# Minibinder design against 8-oxo-dGTP diphosphatase

The target is 8-oxo-dGTP diphosphatase from Alphaproteobacteria.

Target sequence: MTSITPLPTILVAAVALVDDDNRVLIAQRPEGKSLAGLWEFPGGKVETGETPEVALIRELKEELAIDVTEACLAPFTFASHCYENFHLLMPLYVCRRWNGIPRPTEGQTLKWVRAARLGDYDMPPADVPLIAMLRDLL

Starting binder sequence: SEYSEEVQILLALISQNYERLASGRLSPRQREQAEETLSRAKKYLKENYGFTDEEFEEIRRRAEAAAAR

Backbone model:
């Protein structure tokens, strides 16, 4: 059961941006960041007073310079993973429409990848189960 | 709102996946994955927030009615 000091839960919203060829955008962290070298879905921590959708809209503008409306963010599934010092809860949304062309604004490397090929990329443990679900969706 | 962000997220996922299941558009594998997402989200809410199966059935009924429109 839980310890006398329960792990804090960190809420992170993530999105699968799906293009017209059913490719998914993944981003590789730049050197000097935690988990450098791993690939992940775009997104970020949900801040106090934000919904996950608002957090995604903010993060997509900051990280990729694209504009997304809340109506275009469809809840799909989630990851729940216990790390050593925290519990991650990460809803994954699907988004097929945005304004602008995704650009790496924070030194990340971007790649459009067919869902069947996502398993070729090193991803954080929490993200790995989401790959199978995207393969079944796309 | 009356629910935490965590609860609101999981309730939205449950509703959306019930709608997906009711759509009649899912392949067998997509149905299995939607059911897995539902099972995991419901378990989380039951264990951490005391939700009941009857509450989830009410969400299912509403989602099925919405999909029929």
């Amino acid at each position: 059961m839980t310890s006398i000091t329960p792990l804090p839960t960190i809420l992170v919203a993530a999105v699968a941006l799906v293009d017209d060829d059913n490719r998914v955008l993944i981003a590789q962290r730049p050197e000097g960041k935690s988990l450098a070298g791993l690939w992940e879905f775009p997104g970020g921590k949900v801040e106090t007073g934000e919904t996950p959708e608002v957090a995604l809209i903010r993060e997509l503008k900051e990280e990729l310079a694209i504009d997304v409306t809340e109506a275009c963010l469809a809840p799909f599934t989630f990851a729940s993973h216990c790390y050593e010092n925290f519990h991650l809860l990460m809803p994954l949304y699907v988004c097929r429409r945005w304004n602008g062309i995704p650009r790496p604004t924070e030194g990340q490397t971007l790649k459009w990848v067919r869902a069947a090929r996502l398993g070729d990329y090193d991803m954080p443990p929490a993200d790995v189960p989401l790959i199978a679900m995207l393969r079944d969706l796309l | 709102s009356e629910y935490s962000e965590e609860v609101q997220i999981l309730l939205a996922l449950i509703s959306q996946n019930y709608e997906r299941l009711a759509s009649g558009r899912l392949s067998p594998r997509q149905r299995e994955q939607a059911e897995e997402t539902l099972s995991r989200a419901k378990k989380y809410l039951k264990e951490n927030y005391g939700f009941t199966d009857e509450e989830f059935e009410e969400i299912r009924r509403r989602a099925e009615a919405a999909a029929a429109r």

All structures and binding outcomes here are computed predictions, not measurements.

## Helix 2 and the start of helix 1

The first variant is E32R, which reverses the charge of a binder helix 2 residue that has no consistent contact with the target. It ranks worse than the starting design, which remains the incumbent. The mutated binder cannot be placed reliably on the target, and the contacts do not explain why.

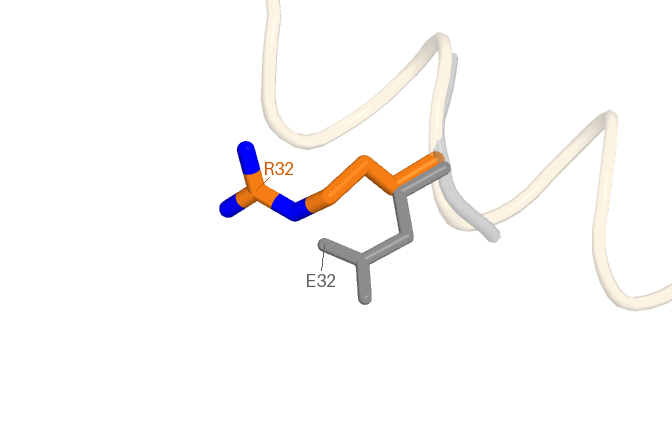
E32R, with the old side chain gray and the new one orange; target residues, blue in close-ups, are too distant to be drawn here. In every panel, a dashed line is a polar contact in that particular model; the text goes by what most predictions agree on, which may be fewer bonds.

E5W/E36W puts a tryptophan on each binder helix. E5, in helix 1, only grazes target L11, E50, T51 and P52, while E36, in helix 2, rests against target M133. The pair is predicted to be harmless but brings no gain, and it is not kept. W5 lies against target T51 and P52, and W36 reaches target P129 as well as M133. However, binder I9 loses target L11 and P52, so the new packing may simply replace the old.

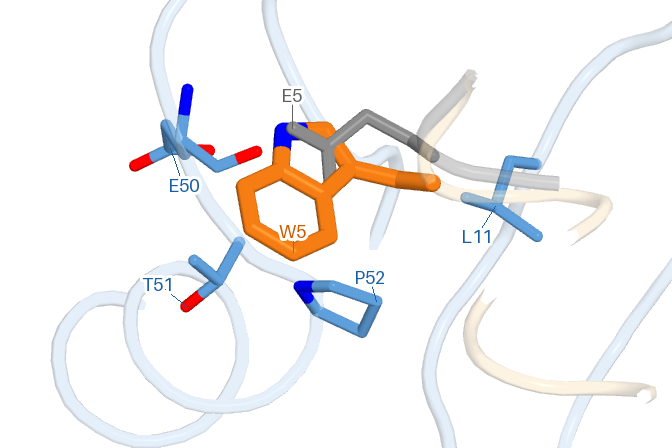
E5W beside target L11, E50, T51 and P52.

Q30E turns an amide in helix 2 into an acid. Binder Q30 hydrogen-bonds to the backbone of target D136 and L137 and also leans on L137. The mutation is predicted to be harmful and is dropped. No dependable binding mode emerges. Glutamate cannot donate a hydrogen bond to a backbone carbonyl, and it would bring negative charge near target D136; either could contribute.

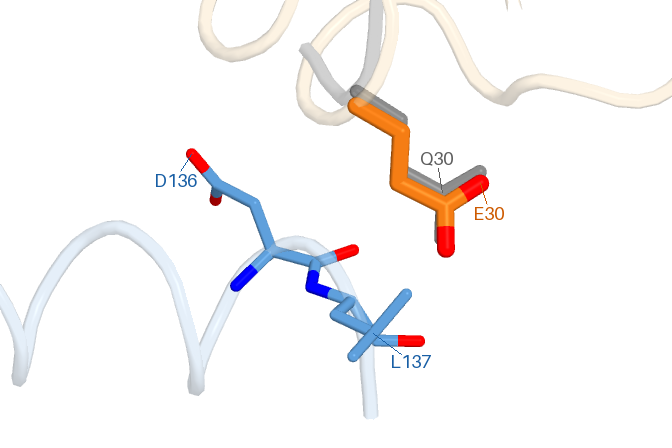
Q30E laid onto the earlier design's pose, with target D136 and L137.

## The strand around target F78

A41L enlarges a helix 2 alanine whose methyl group sits against target F78. The modelled interaction gets weaker, so alanine stays. The variant's position on the target is uncertain, but a likely reading is that the space beside the aromatic ring is too tight for leucine.

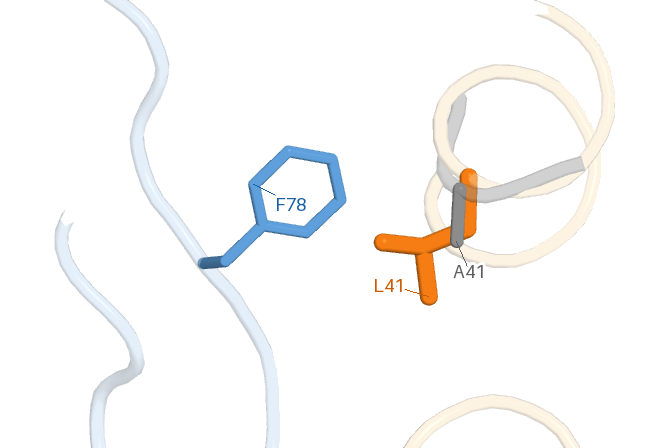
A41L superimposed on the earlier design's pose, next to target F78.

One helical turn earlier, T37Y replaces a binder threonine that both touches and hydrogen-bonds to target T77. This variant ranks worse and is set aside. It has no well-defined docking arrangement. Tyrosine also has a hydroxyl, but holds it at the far end of a ring, probably too far out to reproduce threonine's close fit.

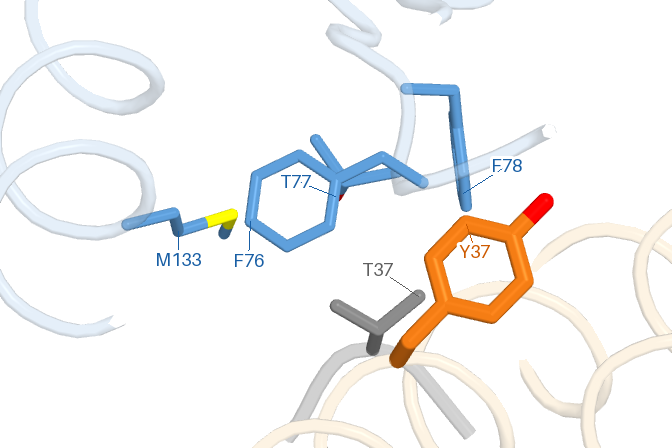
T37Y with target F76, T77, F78 and M133.

R40M exchanges a charged helix 2 side chain for a flexible, nonpolar one. Binder R40 lies against target F78 and hydrogen-bonds to its backbone. The mutation is predicted to be helpful, and the variant becomes the incumbent. M40 gives up the hydrogen bond but touches both target F78 and M133, while binder I9 loses target L11. Covering two hydrophobic side chains without burying a charge plausibly outweighs those losses.

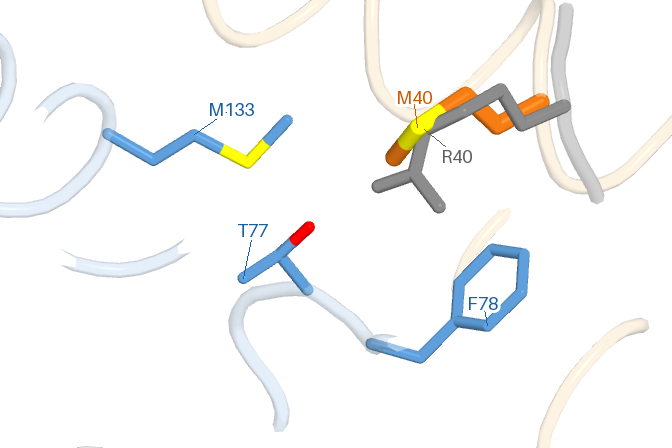
R40M with target T77, F78 and M133.

## Along helix 2 and the middle of helix 1

Q30N/Y44Q alters both ends of helix 2. In the incumbent, binder Q30 hydrogen-bonds to the backbone of target L137, and binder Y44 rests on target H87 and L89. The modelled interaction gets much weaker, and neither mutation is kept. The binder no longer settles convincingly on the target. The shorter amide, the missing ring or both could be responsible.

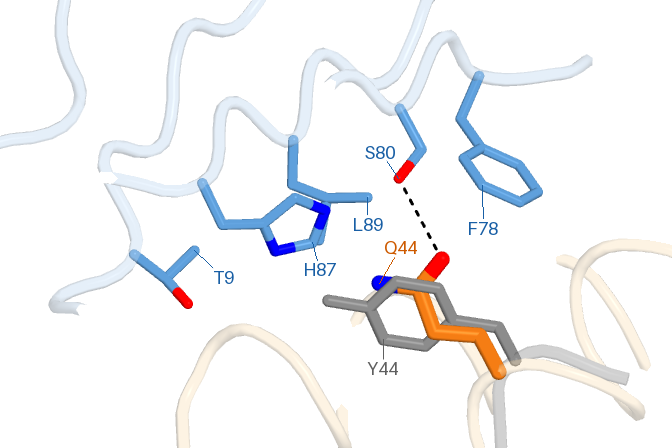
Y44Q among target T9, F78, S80, H87 and L89.

Q30N alone shortens the side chain that reaches the backbone of target L137, leaving binder Y44 in place. It ranks far worse than the incumbent and is discarded, again without a reliable placement. Asparagine keeps the amide but is one methylene shorter, which suggests that reach matters here as well as hydrogen-bond donation. Since Q30N is enough for a large drop, the effect of Y44Q remains unknown.

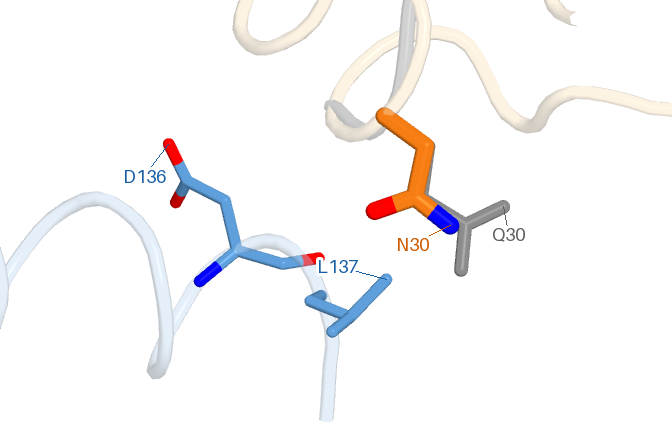
Q30N beside target D136 and L137.

L13Q/Y44H makes two packing residues more polar. Binder L13, in helix 1, lies across target P75, F76, T77 and F78, and binder Y44 meets target H87 and L89. The combination is predicted to be very harmful, so the incumbent stands. The modelled complex is too uncertain to read contacts from. Burying an amide at position 13 may be costly, and histidine may pack less well than tyrosine, but the two effects cannot be separated.

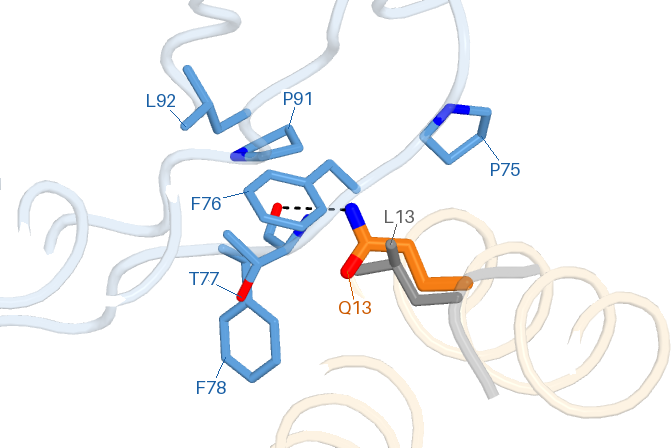
L13Q with target P75, F76, T77, F78, P91 and L92.

E36W now appears alone, replacing the binder glutamate that leans on target M133. The modelled interaction gets weaker, and glutamate is retained. W36 touches only M133, without the contact to target P129 seen in E5W/E36W. Binder Q33 meanwhile gains a hydrogen bond to target D136 and loses its packing against target F76. With M40 now nearby, the large ring may disturb its neighbours while adding little of its own.

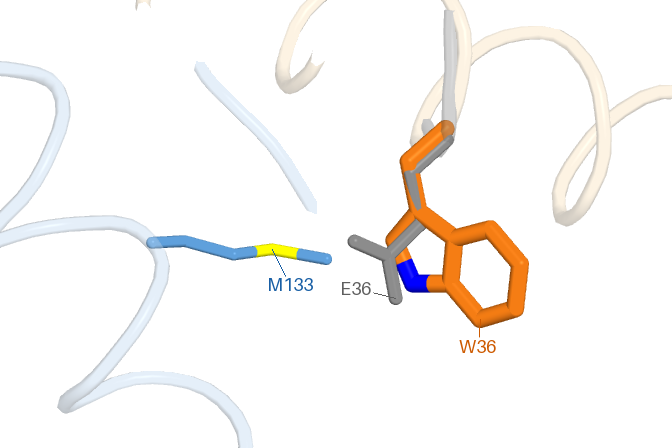
E36W against target M133.

L13T/R20F changes two helix 1 residues. L13 spans target P75 through F78, whereas R20 only brushes target F76 and L137. The ranking is essentially unchanged, and the pair is not carried forward. T13 packs against target T77 alone, and F20 hardly reaches target F76. Elsewhere, binder E5 gains target P52 and binder E36 loses target M133. A smaller, β-branched residue seems tolerable at position 13, although R20F could be masking a cost.

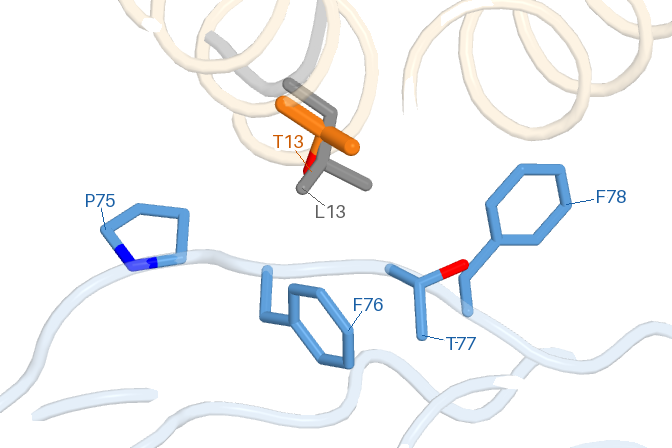
L13T with target P75, F76, T77 and F78.

## Around target D136 and along helix 1

R29N removes a positive charge near the start of helix 2, where binder R29 lies against target D136 and forms a salt bridge with it. The mutation is predicted to be harmless, but with no gain the incumbent keeps arginine. N29 still contacts target D136, and binder I9 regains target L11. The salt bridge therefore appears dispensable.

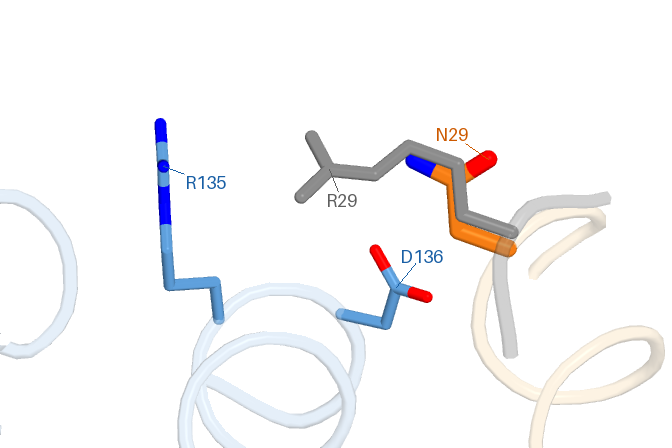
R29N near target R135 and D136.

E32R is tried again, this time in the binder carrying M40, where E32 still has no lasting target contact. The variant ranks better and becomes the incumbent. R32 just reaches target D136, binder I9 picks up target L11, and binder Y44 adds target F78. Replacing an acid with a base near D136 may improve the electrostatics. The same mutation ranks worse in the starting design, so its value seems to depend on position 40, perhaps because R40M removes another positive charge from this helix.

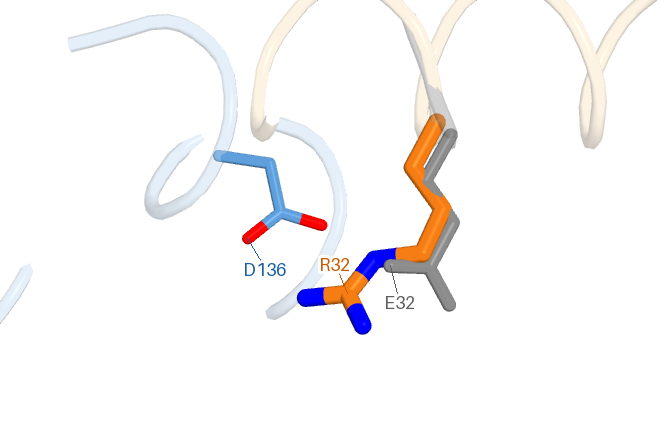
E32R with target D136.

A12G/L13I mutates adjacent residues in helix 1. A12 makes no regular contact with the target, while L13 covers target P75 through F78. The modelled interaction gets stronger, and both mutations join the incumbent. G12 skims target P75, and I13 concentrates on target T77 and F78. Losing a methyl group and moving the neighbouring side chain's branch point may let the helix sit more comfortably on the strand, though neither mutation can be credited alone.

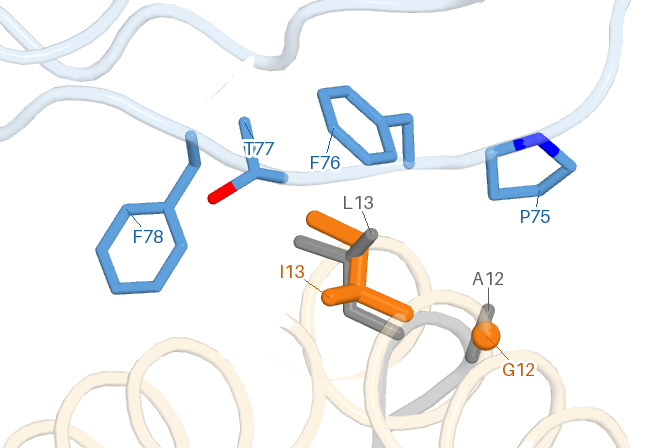
A12G and L13I with target P75, F76, T77 and F78.

R29L makes binder position 29 hydrophobic. In this incumbent, R29 packs and forms a salt bridge with target D136, and it also hydrogen-bonds to the backbone of target R135. The variant ranks far worse and is dropped. L29 keeps only a glancing contact with D136. Because asparagine is tolerated here, the likely problem is a nonpolar side chain beside a charged patch, more than the loss of the salt bridge.

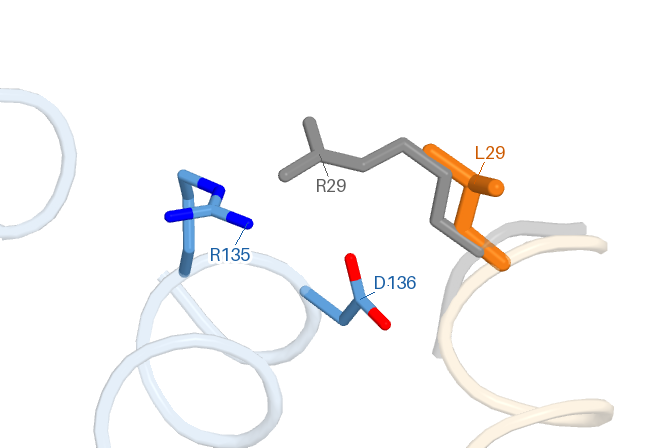
R29L beside target R135 and D136.

E5A/R29D trims binder E5, which now rests on target L11, and reverses the charge of binder R29, the partner of target R135 and D136. The modelled interaction stays about as strong, and the incumbent is unchanged. A5 scarcely meets L11, while D29 stays against D136 despite their like charges. This fits the idea that position 29 needs polarity more than a particular charge, although the two mutations could be offsetting each other.

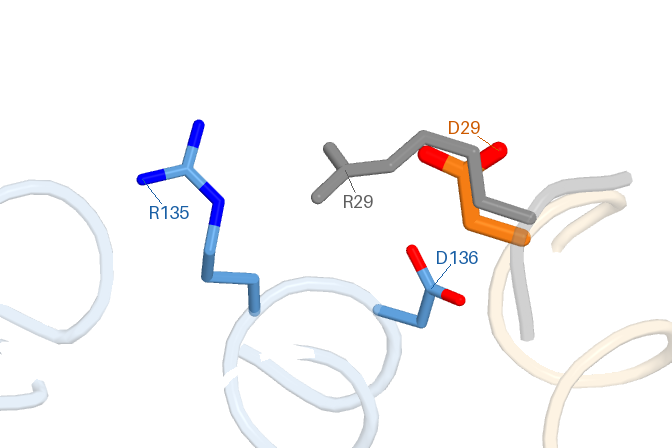
R29D with target R135 and D136.

Q33Y places an aromatic ring where binder Q33 nestles among target F76, M133 and D136. It is predicted to be strongly harmful, so glutamine stays. Y33 keeps target M133 and D136 but trades F76 for A132. Binder Q30 moves its backbone hydrogen bond from target L137 to D136, which it now also packs against, and binder M40 loses target M133. The ring probably pushes these neighbours out of their preferred contacts.

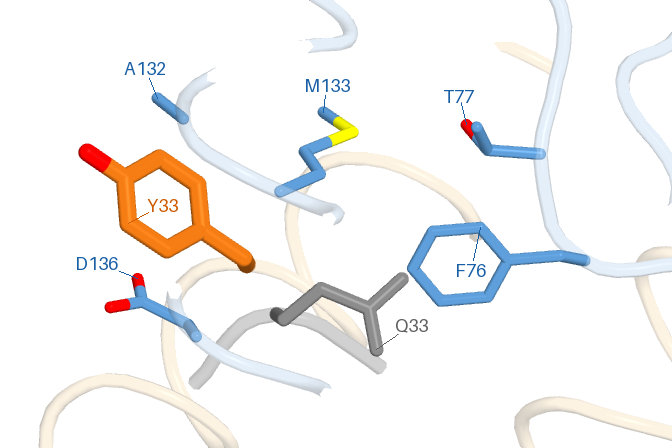
Q33Y among target F76, T77, A132, M133 and D136.

E5Q/I14M neutralises binder E5, which lies against target L11, and replaces binder I14, which has no persistent target contact. The pair is predicted to be helpful and is carried forward. Q5 keeps L11 and adds a hydrogen bond to the backbone of target E50, while M14 also lacks a steady partner. An amide can donate that bond and avoids repelling the acidic E50. This is a plausible explanation, but an indirect contribution from M14 cannot be excluded.

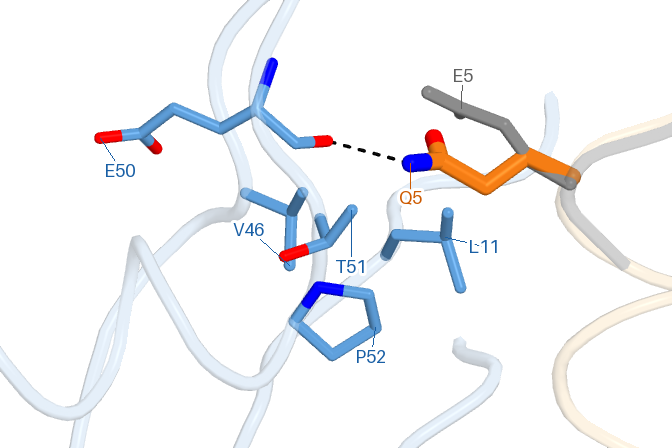
E5Q with target L11, V46, E50, T51 and P52.

## The whole interface

The best design overall carries E5Q/A12G/L13I/I14M/E32R/R40M. It ranks far better than the starting design, and its interface is predicted with confidence.

Final binder sequence: SEYSQEVQILLGIMSQNYERLASGRLSPRQRRQAEETLSMAKKYLKENYGFTDEEFEEIRRRAEAAAAR

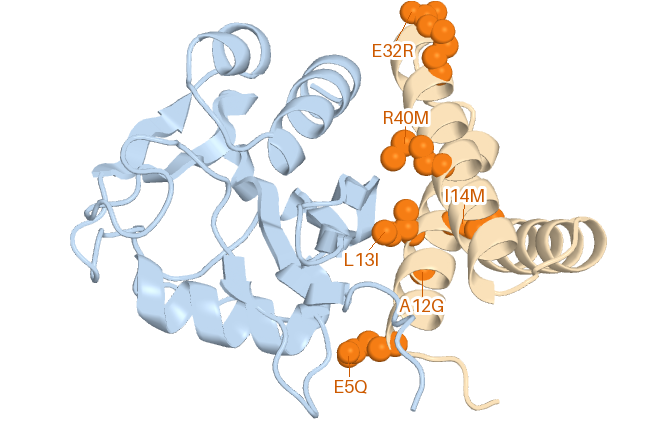
The final complex, with the target pale blue, the binder pale orange and the side chains that differ from the start as orange spheres.

The predictions favor a closely fitted, nonpolar centre around target F78, made by binder L10, I13, M40 and A41. Methionine suits position 40 better than arginine and also reaches target M133. Positions 37 and 41 appear to need small side chains, with T37 hydrogen-bonding to target T77. Binder N17 bonds to the backbone of target F76, and binder I9 covers target L11, P52 and P91, though neither is varied. Binder Y44 meets target S80, H87 and L89, but its own contribution is never isolated.

At the edges, the predictions favor polar side chains of suitable length. Position 30 does best with glutamine, which reaches the backbone of target L137, and position 33 prefers glutamine to tyrosine. Position 29 accepts several polar residues beside target D136, and arginine at 32 is favored once M40 is present. Glutamine at 5, introduced together with M14, offers a hydrogen bond to the backbone of target E50.

On the same predictions, the changes to avoid are added bulk at binder positions 33, 37 and 41, tryptophan at 36 alongside M40, a shorter or acidic residue at 30, and leucine at 29.